# Fitting a nanobody to a Parvarchaeum response regulator receiver protein

The starting design is a 121-residue nanobody that sits with all three CDR loops against its target, a response regulator receiver protein from Parvarchaeum. None of these binders was made or tested, so every structure and binding outcome is a prediction.

Target sequence: MRNTDITAEPGKEFVFRLKDGKEVGRAGTLNGFESLIRTLPSDSLEFHNNGKHFSAWLRYLKQDKIANAFDRIDSKGELLRKDLLNAIKLNKL

Starting design: QVQLQESGGGLVQAGGSLRLSCAASRSVSDFYWLNWYRQPPGMQRELVATIMSDGSITYADSVKGRFTISRDRARNTVYLQMNSLKPEDTGVYYCNAIDLKPPYLAGGEYWGQGTQVTVSS

Computed backbone of the complex, before any changes:
């Protein structure tokens, strides 16, 4: 049986935060990560995108195509959410 | 590894002041967040104050104007000056530091043991 959901090792989950450090979500899998990008505050997405935090974690998961696509995204607000989700959809293996 | 050690808690009458200290065992200049949390009796832990790596500071609404967070990089210490204390400020106060090392790992978060603050009426 093949596991199609890419999974981080325990203790290596992505922790979504607001700028003040408050945790607003935690993803241990690529599908969970995508789901949280869909629903979490856009301020959290902007914080992490500005810091290149998403692409660093995606490269840890060996998701270089998605990470490279994320590196090219510099949009804000709800456009950022759309761009991130499209990049996942178009580059998911 | 990082160790955080709080001190300065105690019993104080309403209207009084306390200064909490949090000593770090290694340099904290690289942490993205340095926080104070508190856990009131029977309640969930809540964020009280934050210093970010760029020097920005935020406070919970309930403590604005009464509490001041600061740090001393030379001593690797974070402070919480608490003035005009109220019985509602009673709780265990925790120091918290979060490192944003790539990749983002849950294991980049460190907590102190907590120090009890009791404000009597």
């Amino acid at each position: 049986m093949r596991n199609t959901d890419i999974t981080a090792e325990p203790g290596k989950e992505f922790v979504f935060r607001l700028k003040d450090g408050k945790e607003v979500g935690r993803a241990g899998t690529l599908n969970g990560f995508e789901s949280l990008i869909r629903t979490l505050p856009s301020d959290s997405l902007e914080f992490h995108n500005n810091g290149k935090h998403f692409s660093a974690w995606l490269r840890y998961l060996k998701q270089d195509k998605i990470a490279n696509a994320f590196d090219r995204i510099d949009s804000k607000g709800e456009l950022l959410r759309k761009d991130l989700l499209n990049a996942i959809k178009l580059n998911k293996l | 590894q990082v160790q955080l050690q709080e001190s300065g808690g105690g019993l104080v009458q309403a209207g009084g002041s306390l200064r909490l200290s949090c000593a770090a065992s290694r340099s904290v200049s690289d942490f993205y967040w340095l926080n104070w949390y508190r856990q009131p009796p029977g309640m969930q832990r809540e964020l009280v104050a934050t210093i970010m790596s760029d020097g920005s500071i935020t406070y919970a609404d309930s403590v604005k104007g009464r509490f001041t967070i600061s740090r001393d990089r030379a001593r690797n210490t974070v402070y919480l000056q608490m003035n005009s204390l109220k019985p509602e400020d009673t709780g265990v106060y925790y120091c918290n530091a979060i490192d944003l090392k790539p990749p983002y790992l849950a294991g980049g978060e460190y907590w102190g043991q907590g120090t009890q603050v009791t404000v009597s009426s």

Numbering runs sequentially along each chain and follows no antibody scheme. In CDR1, binder Tyr32 and Trp33 lie against target Phe47. Trp33 also covers target Arg17 and the Lys19–Gly21 loop, which CDR2 meets through Thr50 and Met52. In CDR3, Ile98 rests on target Arg17, Glu109 forms a salt bridge with that arginine, and Pro103 meets target Trp57 and Tyr60.

Each round alters the parent sequence, meaning the best design so far.

## Round 1

Is the p.Thr58Ser variant predicted to bind the target more tightly than the parent sequence?

No; predicted binding is weaker. Binder Thr58, in CDR2, only grazes target Asp20, yet with serine the nanobody cannot be placed reliably. Serine keeps the hydroxyl but drops a methyl group, which may help shape the binder locally. So faint a contact hardly explains the loss.

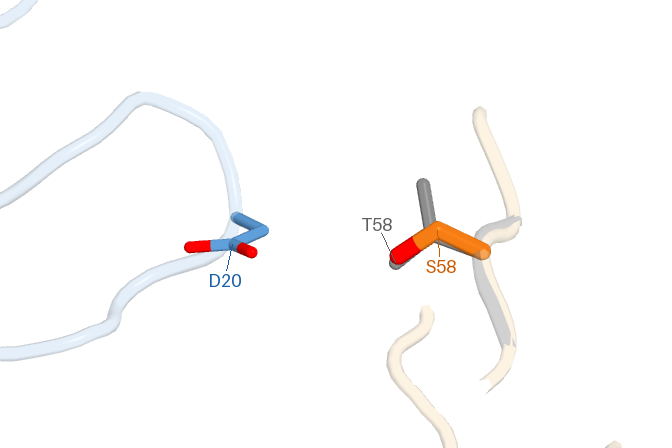
The p.Thr58Ser replacement is laid onto the parent's pose near target Asp20, with the old side chain gray, the new one orange and target residues blue. Only one of the repeated predictions is pictured each time, with dashes for its possible hydrogen bonds; the discussion ignores those that don't recur across predictions.

## Round 2

Does p.Tyr32Ala represent an improvement in modelled binding?

No, a regression. Binder Tyr32 leans on Phe47 in a target helix, and the alanine variant has no dependable binding arrangement. A methyl group probably cannot supply the broad nonpolar contact that one aromatic ring offers another.

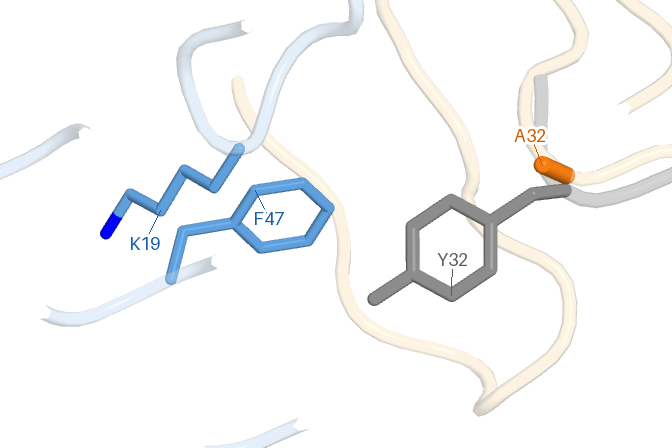
The p.Tyr32Ala replacement appears with target Lys19 and Phe47.

## Round 3

True or false: p.Tyr104Phe/p.Leu105Phe strengthens predicted binding.

False; it is essentially unchanged, and the parent sequence stays. Both CDR3 residues begin with only glancing contacts. Binder Phe104 now settles against target His53 and Ala56, and binder Phe105 against target Lys12, Trp57 and Tyr60. The contacts do not explain why this closer packing brings no benefit.

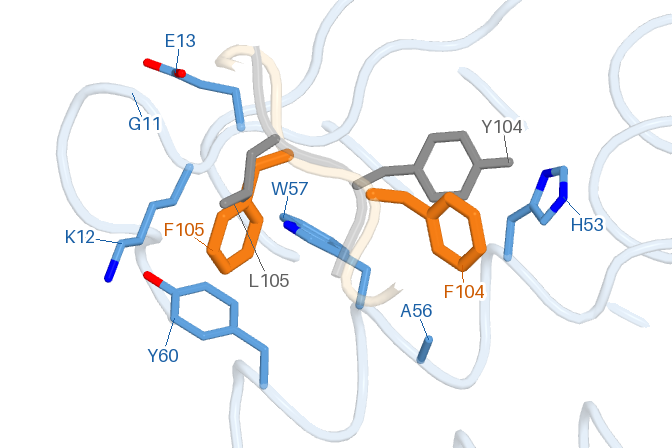
The p.Tyr104Phe/p.Leu105Phe pair appears with target Lys12, His53, Ala56, Trp57 and Tyr60.

## Round 4

Is p.Trp33Glu/p.Ala106Asp expected to bind more tightly than the parent sequence?

No; computed binding is weaker. Binder Trp33 spans target Arg17, Lys19–Gly21 and Phe47 and hydrogen-bonds to the backbone of Lys19 and Asp20, while binder Ala106 in CDR3 skims target Glu13 and its neighbors. The variant's placement is uncertain. Losing the large ring could hurt, as could bringing negative charges toward target Asp20 and Glu13, but these effects are not separated.

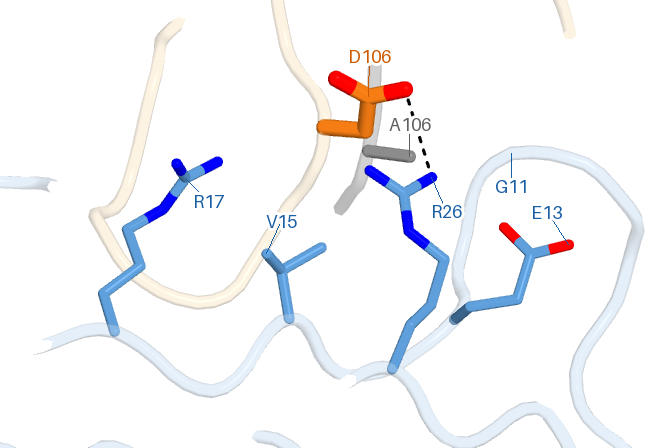
The p.Ala106Asp replacement appears with target Gly11, Glu13, Val15, Arg17 and Arg26.

## Round 5

Does p.Ile98Leu/p.Ala106Ser improve predicted binding?

No, it is a step back. Binder Ile98 lies along target Arg17, and binder Ala106 brushes target Gly11, Glu13, Val15 and Arg26. After the replacements, no trustworthy arrangement emerges. Leucine moves a branch point and serine adds a hydroxyl, so either might disturb a close fit.

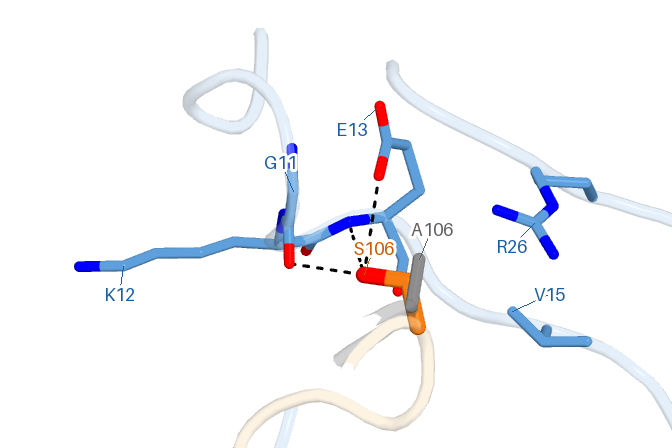
The p.Ala106Ser replacement appears with target Gly11, Lys12, Glu13, Val15 and Arg26.

## Round 6

True or false: p.Thr58Ala/p.Tyr104Leu strengthens modelled binding.

False; it gets weaker. Binder Thr58 lightly touches target Asp20, and binder Tyr104 skirts target Lys12–Val15 and Trp57. The variant cannot be positioned with confidence. Trimming Thr58 was already costly in round 1, so the loss cannot be pinned on removing the tyrosine ring.

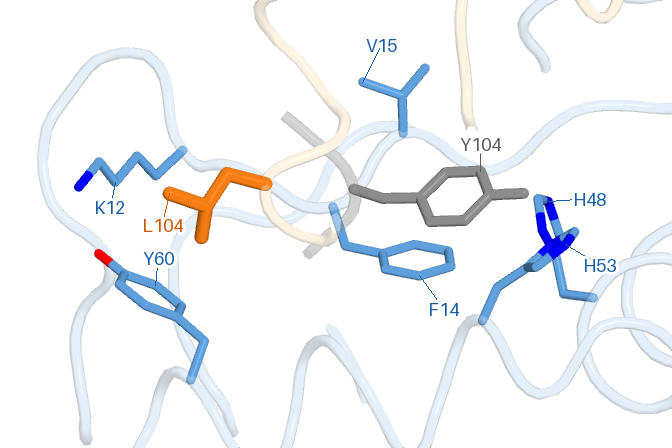
The p.Tyr104Leu replacement is laid onto the parent's pose near target Phe14, Val15, His48 and His53.

## Round 7

Is p.Trp33Phe/p.Pro102Phe predicted to bind more tightly than the parent sequence?

Yes, far more tightly, and it becomes the parent sequence. Binder Phe33 still covers target Lys19–Gly21 and Phe47, though it gives up tryptophan's hydrogen bonds and Arg17 contact. In CDR3, Pro102 grazed target Ala56, whereas Phe102 has no lasting partner.

Elsewhere, binder Pro103 gains a backbone hydrogen bond to target Arg17, binder Tyr104 meets target Trp57, and binder Ala106 meets target Gly11. Binder Met52 and Pro103 release target Lys19 and Tyr60, respectively. The pair may let CDR3 seat better, but neither replacement can be credited alone.

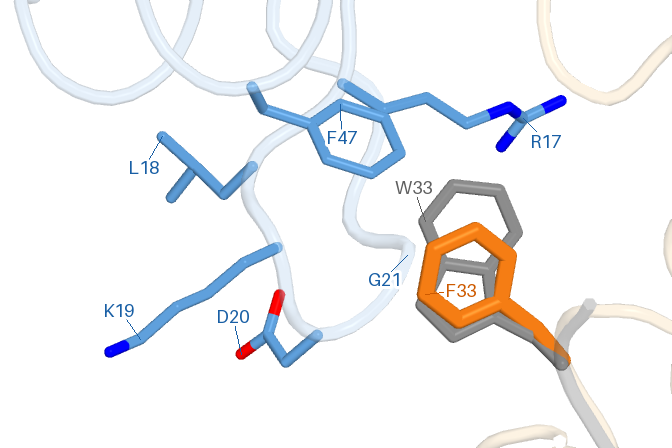
The p.Trp33Phe replacement appears with target Arg17–Gly21 and Phe47.

## Round 8

Does p.Tyr32Arg/p.Tyr104Leu represent an improvement in computed binding?

No, a large regression. In the parent sequence, binder Tyr32 meets target Phe47, while binder Tyr104 nestles among target Phe14, His53 and Trp57 and pairs its backbone with target Val15. The variant finds no reliable seat. Removing both rings plausibly weakens two aromatic patches at once, with each one's share unknown.

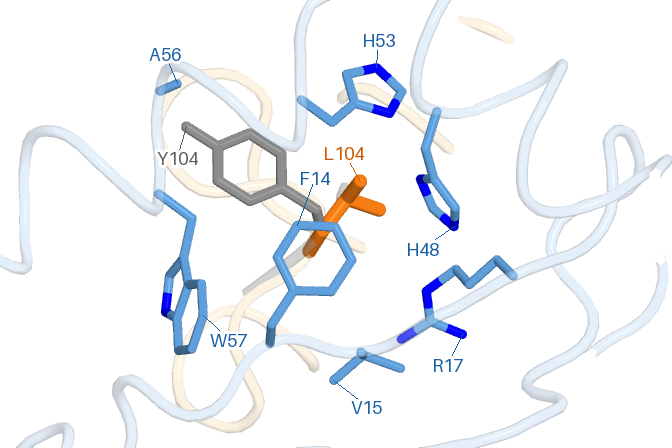
The p.Tyr104Leu replacement appears with target Phe14, Val15, His53 and Trp57.

## Round 9

True or false: p.Ile98Phe/p.Tyr104Phe strengthens predicted binding.

False; it gets much weaker. Binder Phe98 still meets target Arg17, and binder Phe104 keeps tyrosine's contacts while adding target Ala56, so the contacts do not explain the drop. Phe104 was tolerated in round 3, which suggests that bulk at position 98 is the problem, although that round had a different parent and companion replacement.

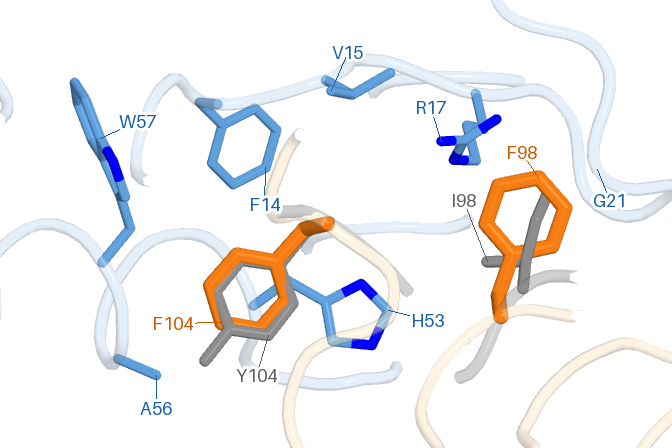
The p.Ile98Phe/p.Tyr104Phe pair appears with target Phe14, Arg17, His53, Ala56 and Trp57.

## Round 10

Is p.Gly107Arg expected to bind more tightly than the parent sequence?

No, predicted binding is essentially unchanged, and glycine stays. This CDR3 position keeps its backbone hydrogen bond with target Gly11. Arginine adds packing there but brings positive charge near target Lys12, and the two effects may cancel.

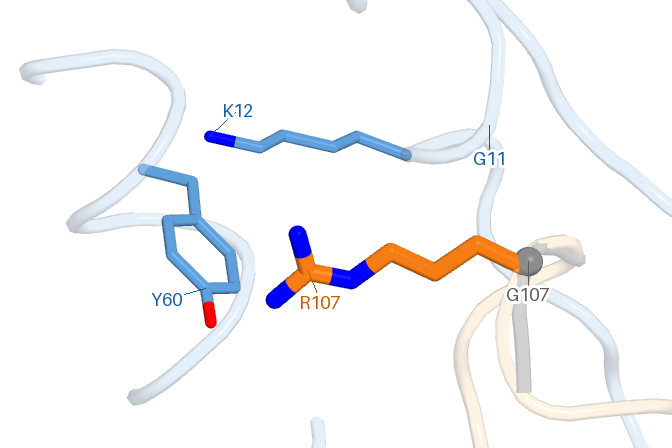
The p.Gly107Arg replacement appears with target Gly11, Lys12 and Tyr60.

## Round 11

Does p.Ile57Thr/p.Ile98Val improve modelled binding?

Yes, an improvement, and both replacements carry forward. Binder position 57, in CDR2, makes no persistent target contact before or after. Binder Val98 rests on target Arg17 as isoleucine did, with the same branch point and one carbon fewer. A preference for compactness would fit the losses with leucine and phenylalanine, but position 98 never changes alone, and Thr57 may contribute indirectly.

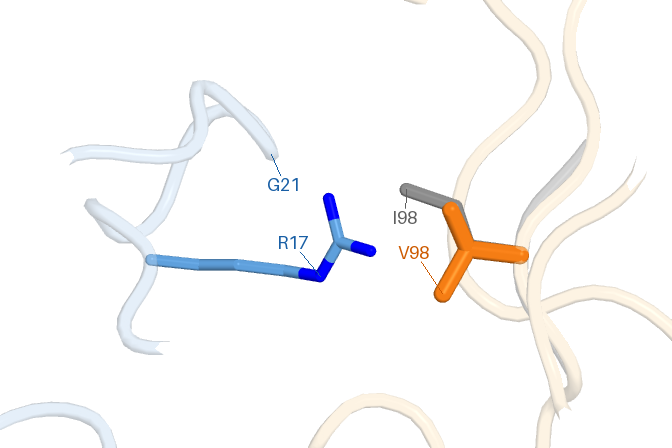
The p.Ile98Val replacement appears with target Arg17 and Gly21.

## Round 12

True or false: p.Pro103Arg/p.Leu105His strengthens computed binding.

False; it gets far weaker. Binder Arg103 loses proline's backbone hydrogen bond to target Arg17, and binder His105 trades leucine's packing against target Lys12 for a backbone hydrogen bond.

The nanobody shifts. Its Leu100 reaches target Phe47 and His53, and its Phe102 reaches target Ala56, but its Leu47 leaves target Lys22, and its Thr50 and Thr58 leave target Asp20. Proline's rigidity may have held CDR3 in register, though the histidine could also be responsible.

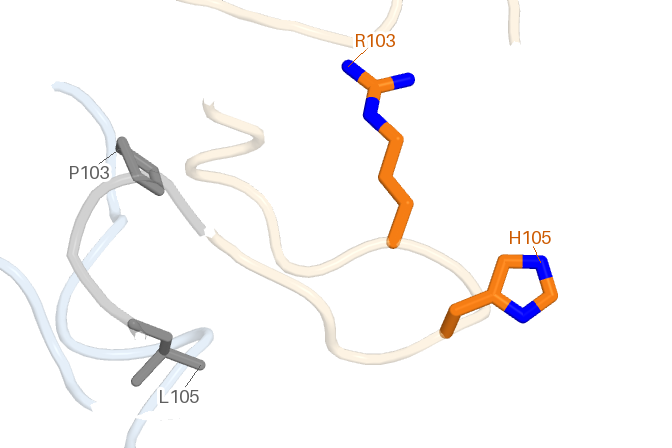
The p.Pro103Arg/p.Leu105His pair is shown with the parent laid onto the new pose.

## Round 13

Is p.Gly108Leu predicted to bind more tightly than the parent sequence?

Yes, and it becomes the parent sequence. Neither residue at this CDR3 position touches the target consistently. Nearby, binder Pro103 gains contact with target His53, while binder Ala106 loses contact with target Gly11. The benefit seems indirect: leucine allows fewer backbone conformations than glycine and may steady the loop.

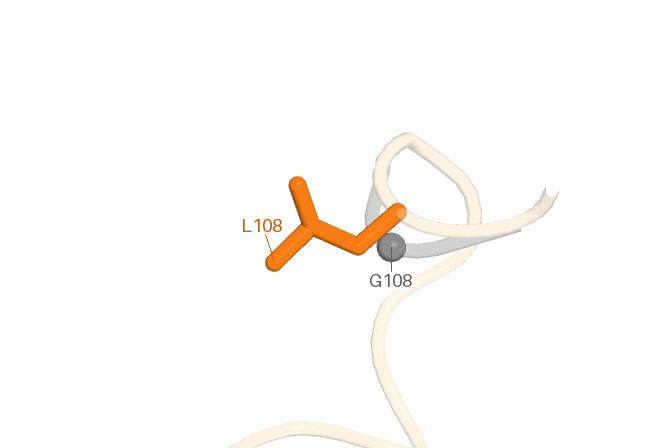
The p.Gly108Leu replacement is shown with no target residue near enough to draw.

## Round 14

Does p.Tyr104Ser represent an improvement in predicted binding?

No, a regression. Binder Ser104 keeps the contact with target Phe14 and the backbone bond with Val15, and adds a hydrogen bond to target His48. However, it no longer reaches target His53 or Trp57. The new polar contact apparently fails to repay the lost aromatic packing.

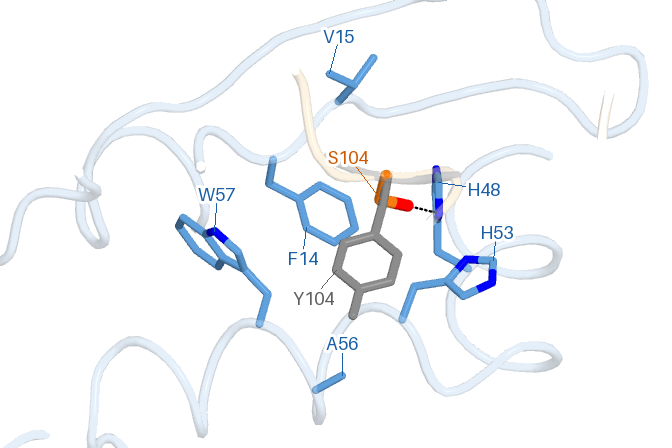
The p.Tyr104Ser replacement appears with target Phe14, Val15, His48, His53 and Trp57.

## Round 15

True or false: p.Leu105Val strengthens modelled binding.

False; it is essentially unchanged, and leucine stays. Binder Leu105 lies against target Lys12, whereas the shorter valine only brushes target Gly11–Glu13 and Val15. That particular packing therefore seems to contribute little.

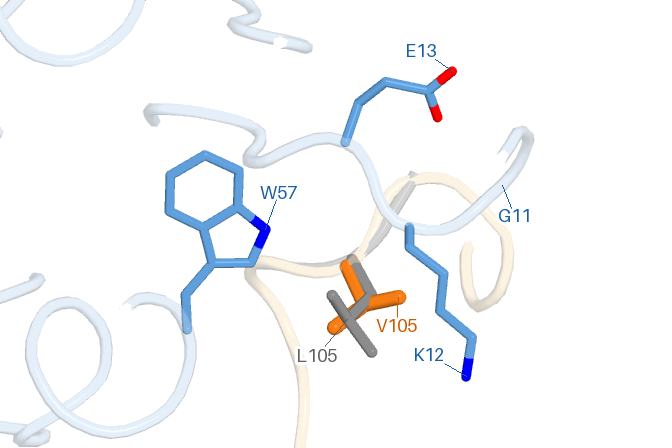
The p.Leu105Val replacement appears with target Gly11, Lys12, Glu13 and Trp57.

## Round 16

Is p.Met52Phe/p.Leu105Arg expected to bind more tightly than the parent sequence?

No; predicted binding is far weaker. Binder Met52 only grazed target Lys19, whereas Phe52 presses on Lys19 and Asp20, and binder Thr58 loses its Asp20 contact. Binder Arg105 still lies against target Lys12, now pairing two positive charges. Repulsion, crowding in CDR2 or both could account for the loss.

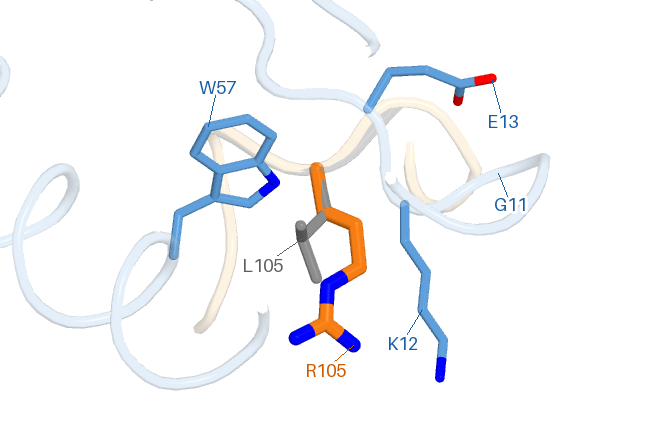
The p.Leu105Arg replacement appears with target Gly11, Lys12, Glu13 and Trp57.

## What the target wants from a binder

The best design is the round 13 variant, p.Trp33Phe/p.Ile57Thr/p.Ile98Val/p.Pro102Phe/p.Gly108Leu. It is predicted to bind far better than the start, with a confidently modelled interface.

Final design: QVQLQESGGGLVQAGGSLRLSCAASRSVSDFYFLNWYRQPPGMQRELVATIMSDGSTTYADSVKGRFTISRDRARNTVYLQMNSLKPEDTGVYYCNAVDLKFPYLAGLEYWGQGTQVTVSS

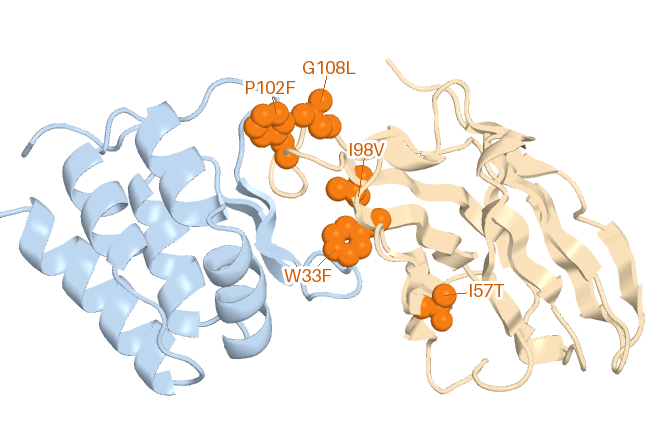
The final complex shows the target in pale blue and the binder in pale orange, with side chains that differ from the start as orange spheres.

The predictions favor aromatic binder residues at two patches: Tyr32 and Phe33 around target Phe47, with Phe33 also covering Arg17 and Lys19–Gly21, and Tyr104 among target Phe14, His53 and Trp57. Target Arg17 appears to suit a compact nonpolar residue at binder position 98, a backbone hydrogen bond from Pro103, and an acidic Glu109, which also forms a salt bridge with target Arg26.

The backbones of binder residues 104, 106 and 107 pair with those of target Val15, Glu13 and Gly11, respectively. Binder Thr50 and Thr58 hold target Asp20, and framework Leu47 meets target Lys22. Leucine or valine serves at binder position 105, and leucine is favored over glycine at 108 despite lacking steady contact.

The predictions argue against shrinking binder Tyr32, Thr58 or Tyr104. Less certainly, because the replacements came in pairs, they disfavor acids at 33 and 106, bulk at 52 and 98, losing Pro103, and positive charge at 105 beside target Lys12.